Student: The target is a carboxypeptidase regulatory-like domain-containing protein from Geobacteraceae, possibly just one domain of it: MSEWEITRHQVAIAGKVTDSTTGRPLPGARISVSGLWDTLELNAALDGHFHVLDLENGTYHVEASMPGSGYGTGIKQVTITRNSEGKIQMAVAELQLACVH

The starting binder is a nanobody: QVQLQESGGGLVQAGGSLRLSCAASGRTISNFFVGWYRQAPGKERELVATINPRGSPLYADSVRGRFTIARDNAKNTVYLQMNSLNPEDTAVYYCNAVFTSGRSASPEEYWGQGTQVTVSS

How does it sit?

Tutor: Every structure and outcome here is a model's prediction, plausible but untested by experiment. Numbering is sequential along each chain, not by an antibody scheme.

The nanobody lies across the target's strands. F33 in CDR1 packs against target T59, H61 and Q77. In CDR2, T50 and L58 meet target H61, while P53 and R54 reach the loop around target L36. Framework L47 rests on target I75 and K76, and framework R64 forms a salt bridge with target E63. CDR3 touches target N57, G58, T79 and T81.

Each trial makes substitutions in the baseline, the best binder so far.

Student: What happens with L58W in CDR2 and S104T in CDR3?

Tutor: The predicted effect is strongly negative. Binder L58 packs against target H61 and I75, while S104 only grazes target N57. The variant has no reliable placement on the target. Tryptophan may be too bulky, but either substitution could be responsible.

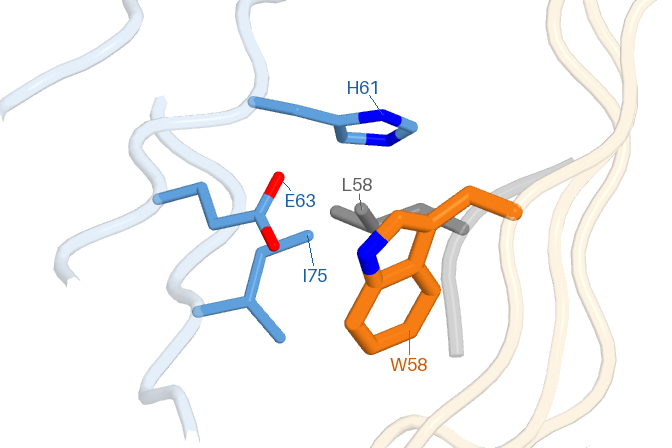
L58W beside target H61, E63 and I75, with the old side chain gray, the new one orange and target residues blue. Only one of the repeated predictions is pictured each time, with dashes for its possible hydrogen bonds; only those that persist from model to model count as bonds in the text.

Student: What about T100H in CDR3?

Tutor: It underperforms in silico. The threonine rests on target G58. Histidine keeps that contact and adds target N57, but binder F33 loses its packing on target Q77. The larger ring may nudge the binder out of position.

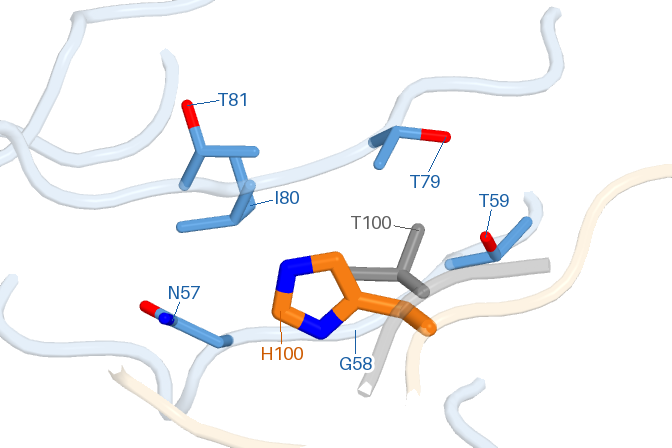
T100H with target N57, G58, T59 and T79 through T81.

Student: And L58N with G102Y in CDR3?

Tutor: The pair underperforms badly in silico, and the model cannot settle on a binding mode. Asparagine puts a polar group where leucine covers target H61 and I75. Tyrosine replaces a flexible glycine whose backbone hydrogen-bonds to target N57. Either could be costly.

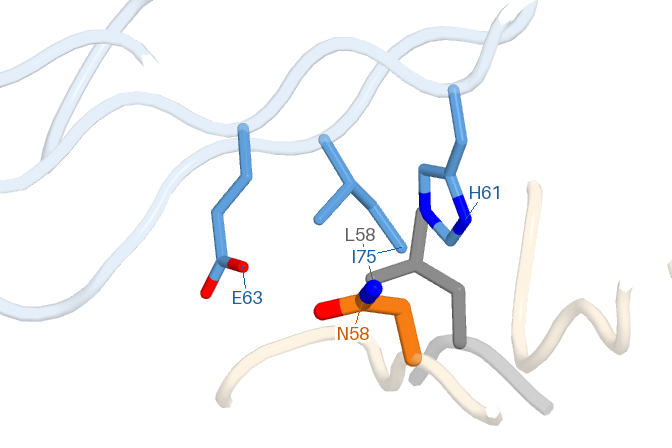
L58N with target H61, E63 and I75.

Student: How do T50N and Y59W fare in CDR2?

Tutor: Their predicted effect is sharply negative. Binder T50 packs on target H61 and hydrogen-bonds to target Q77, whereas Y59 only brushes target I75. No dependable complex emerges for the variant. Asparagine may not reproduce threonine's double role, though the tryptophan could also contribute.

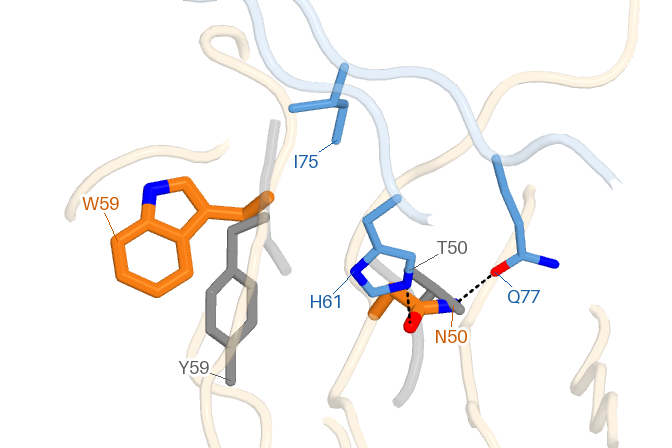
T50N and Y59W with target H61, I75 and Q77.

Student: What does R54N do in CDR2?

Tutor: The predicted effect is negative. Arginine lies against target L36 and W37 and hydrogen-bonds to the backbone of L36. Asparagine hardly reaches L36, and binder F33 again loses target Q77. This loop seems to suit a long side chain.

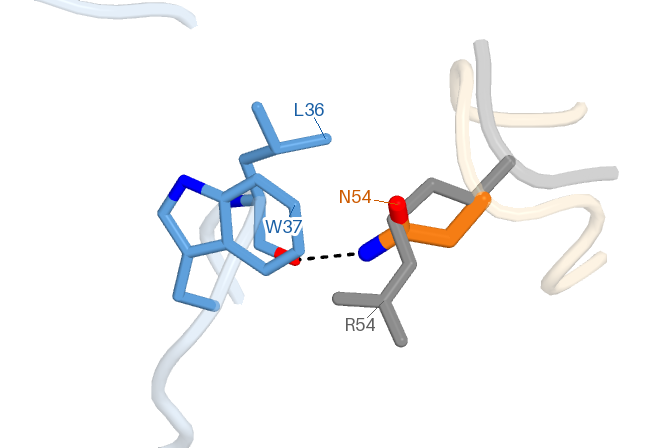
R54N with target L36 and W37.

Student: And Y59A with P107I in CDR3?

Tutor: This variant underperforms in silico. Alanine skims target I75 as tyrosine does, and isoleucine packs on target T79 and T81 as proline does, so the contacts don't explain the drop. Losing proline's rigidity or tyrosine's support within the nanobody might.

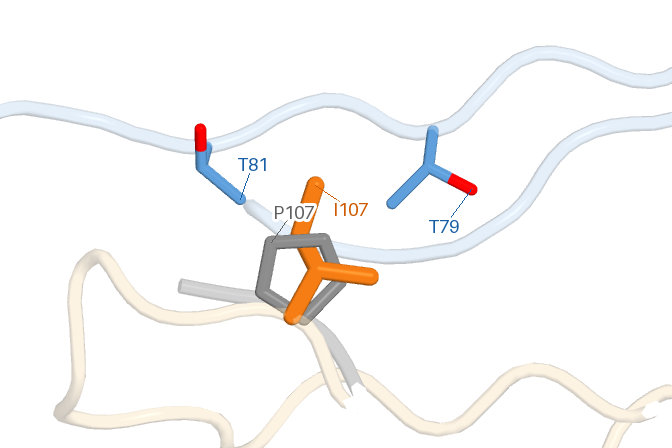
P107I with target T79 and T81.

Student: What comes of F33Q with T100S?

Tutor: The predicted effect is negative and large, and the binder's position becomes uncertain. Glutamine removes the aromatic ring covering target T59, H61 and Q77. Serine trims a methyl group from the residue against target G58. Both give up nonpolar surface, and their effects can't be separated.

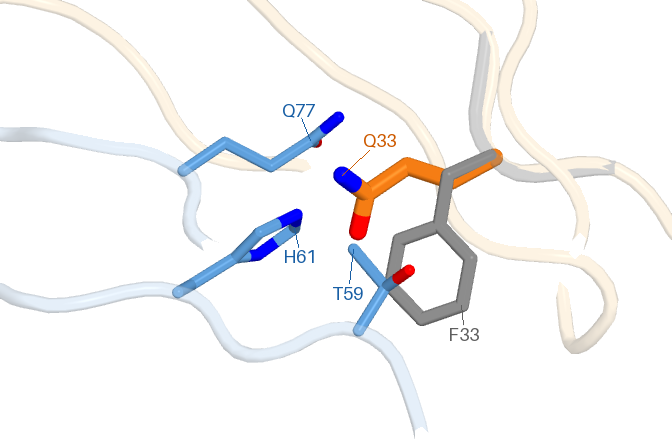
F33Q, laid onto the earlier design's pose, with target T59, H61 and Q77.

Student: How about N96V, at the base of CDR3?

Tutor: It underperforms heavily in silico. Asparagine makes only glancing contact with target Q77, yet with valine no convincing complex forms. So slight a contact doesn't explain this; the asparagine may help support CDR3.

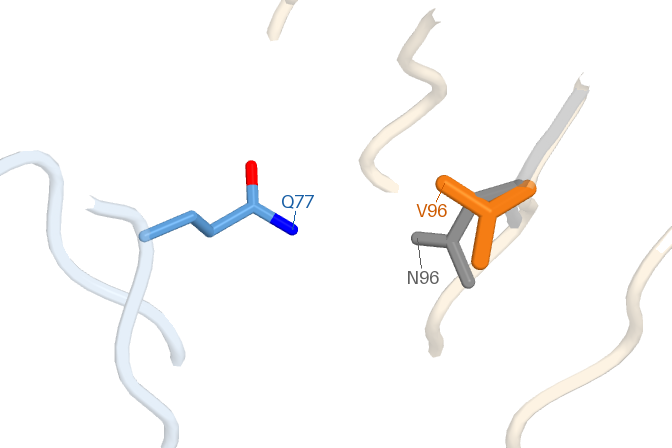
N96V, laid onto the earlier design's pose, with target Q77.

Student: What about F33T with P53S?

Tutor: Together they have a strongly negative predicted effect, leaving no clear docking arrangement. Threonine is probably too small to span target T59, H61 and Q77 as phenylalanine does, and serine replaces the proline ring resting on target L36. Either loss could matter.

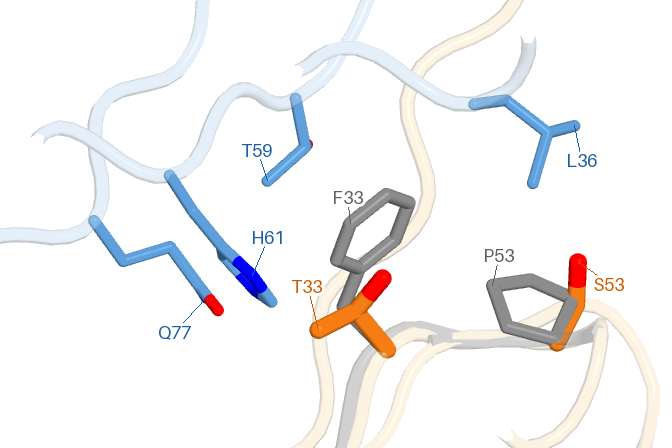
F33T and P53S, laid onto the earlier design's pose, with target L36, T59, H61 and Q77.

Student: And G102P with S106E, both in CDR3?

Tutor: This pair outperforms in silico and becomes the baseline. Proline gives up glycine's backbone hydrogen bond to target N57 and only grazes that residue, while binder T100 gains a hydrogen bond to target T59. Neither serine nor glutamate at 106 keeps steady contact with the target. Proline may stiffen the loop usefully, but neither substitution can be credited alone.

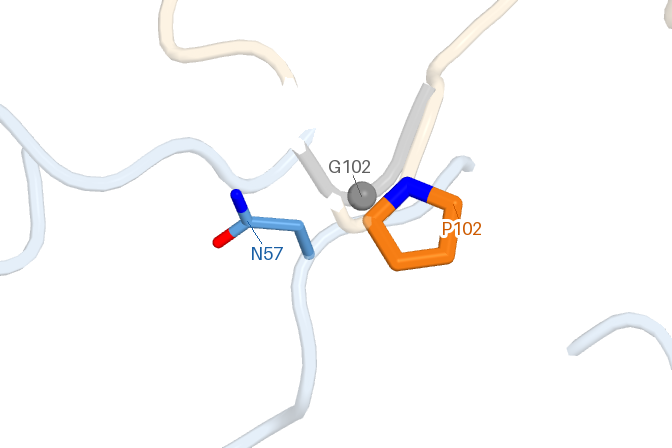
G102P with target N57.

Student: What do T50H and T100S do?

Tutor: They underperform by a wide margin in silico, and the model can no longer place the binder reliably. Histidine may crowd the spot where T50 meets target H61 and Q77. Binder T100 now packs on target N57, G58 and T79 besides bonding to T59, and serine offers less packing surface. Either could be the cause.

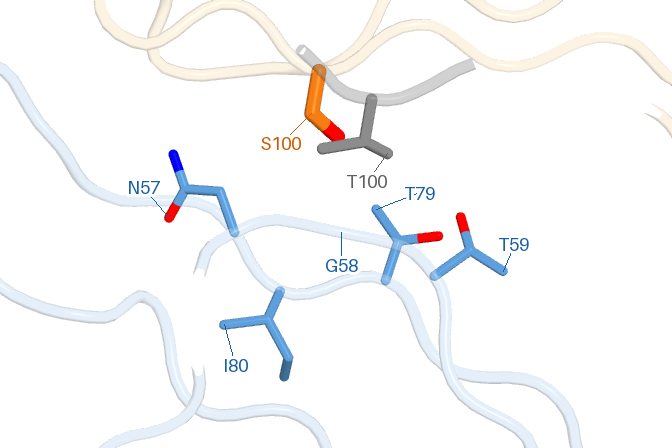
T100S with target N57, G58, T59, T79 and I80.

Student: How about F99Y with A105E in CDR3?

Tutor: The predicted effect is positive, and both carry forward. Position 99 has no lasting target contact with either ring. Alanine at 105 only brushes target T81 and R82, whereas glutamate packs on target N83 and S84, hydrogen-bonds to the backbone of S84, and bonds through its own backbone to target T81.

Binder S101 and P102 also gain backbone hydrogen bonds to target N57, although T100 loses its bond to target T59 and P107 its packing on target T81. Glutamate's reach into this polar loop is a plausible explanation, but F99Y may contribute.

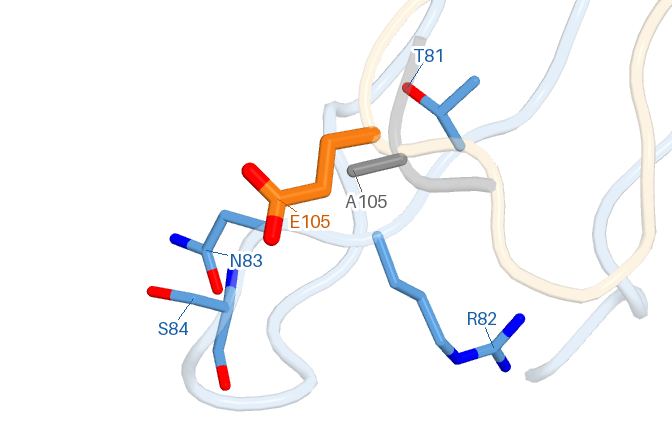
A105E with target T81, R82, N83 and S84.

Student: And T100V?

Tutor: Valine outperforms threonine in silico and joins the baseline. It keeps the packing on target N57, G58 and T79 and adds T81, which binder P107 also regains. Valine has threonine's branched shape with a methyl in place of the hydroxyl. That hydroxyl no longer bonds to target T59 in the preceding baseline, so nonpolar surface probably serves better.

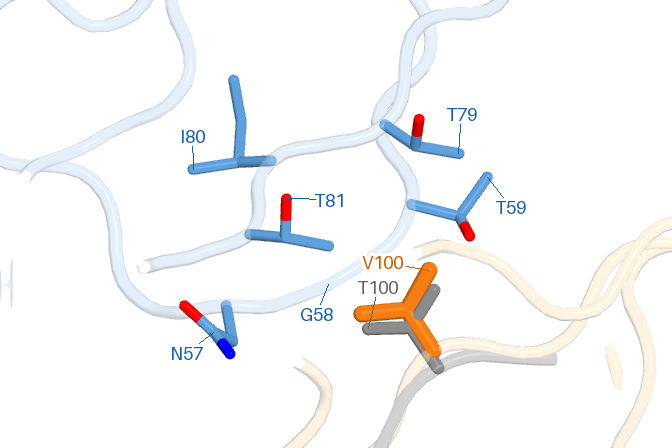
T100V with target N57, G58, T59 and T79 through T81.

Student: What happens with N96L and R103Y in CDR3?

Tutor: The predicted effect is severely negative, with no trustworthy fit to the target. Binder N96 only skims target Q77, and R103 target N57, so the contacts explain little. The result echoes N96V, suggesting that nonpolar residues suit 96 poorly, though R103Y may add to the loss.

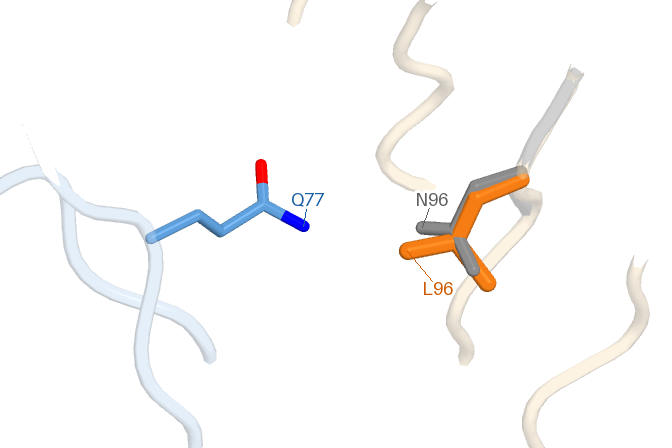
N96L, laid onto the earlier design's pose, with target Q77.

Student: What about S104Y?

Tutor: It underperforms greatly in silico. In the baseline, the backbone of S104 hydrogen-bonds to target N57. Tyrosine keeps no steady contact, and binder S101 and P102 lose their bonds to N57 too. The bulky ring probably disrupts the turn that presents these backbone groups.

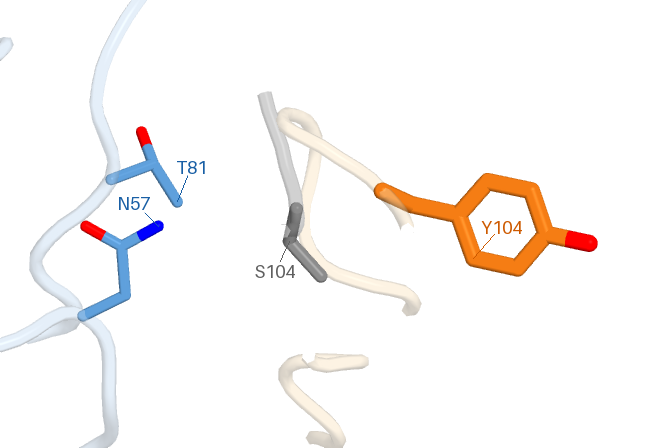
S104Y with target N57 and T81.

Student: And L58G?

Tutor: Its predicted effect is negative. Leucine's packing on target H61 and I75 disappears, and glycine offers nothing in return. Leucine seems to earn its place by covering that patch, which also fits the tryptophan and asparagine trials.

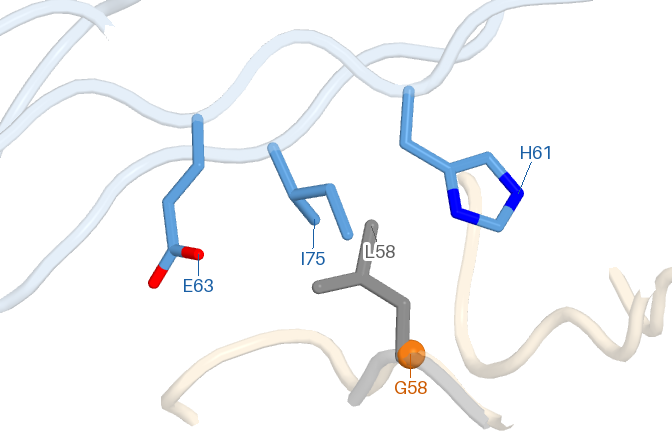
L58G with target H61, E63 and I75.

Student: How do P102T and P107S fare?

Tutor: They underperform substantially in silico. Threonine at 102 loses proline's backbone hydrogen bond to target N57. Serine at 107 merely grazes target T81, where proline packs on both T79 and T81. The backbone bonds from binder S101 to target N57 and from binder E105 to target T81 also vanish. Removing both prolines probably loosens CDR3, though each one's share is unknown.

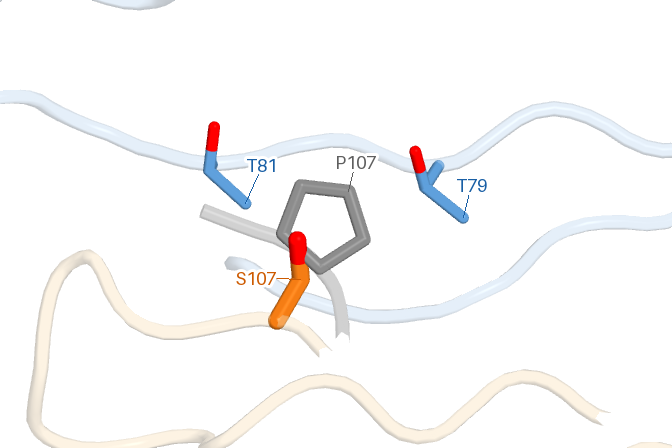
P107S with target T79 and T81.

Student: Which design is best overall?

Tutor: The one carrying F99Y, T100V, G102P, A105E and S106E, all in CDR3. It far outperforms the start in silico, with a confidently predicted interface: QVQLQESGGGLVQAGGSLRLSCAASGRTISNFFVGWYRQAPGKERELVATINPRGSPLYADSVRGRFTIARDNAKNTVYLQMNSLNPEDTAVYYCNAVYVSPRSEEPEEYWGQGTQVTVSS

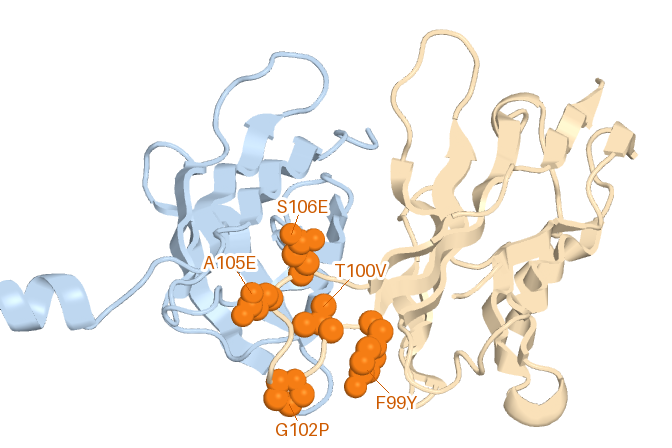
The final complex, with the target pale blue, the binder pale orange and side chains that differ from the start as orange spheres.

Student: What does this target want from a binder?

Tutor: The predictions favor covering the strand surface around target H61, I75 and Q77 with an aromatic ring at binder 33, a small threonine that packs and hydrogen-bonds at 50, and a medium-sized nonpolar leucine at 58. At target L36 and W37, they favor keeping P53 and the long R54. Evidence for 33, 50 and 53 comes only from paired substitutions. Framework L47 and R64 hold contacts too, but go untested.

In CDR3, they favor compact, nonpolar valine at 100 and a turn whose backbone bonds to target N57, with a small residue at 104. Paired trials also support prolines at 102 and 107, and glutamate at 105 reaching target N83 and S84.

They disfavor bulky rings at 100 or 104, a shortened side chain at 54 or 58, and a nonpolar replacement for N96, even though that residue hardly meets the target.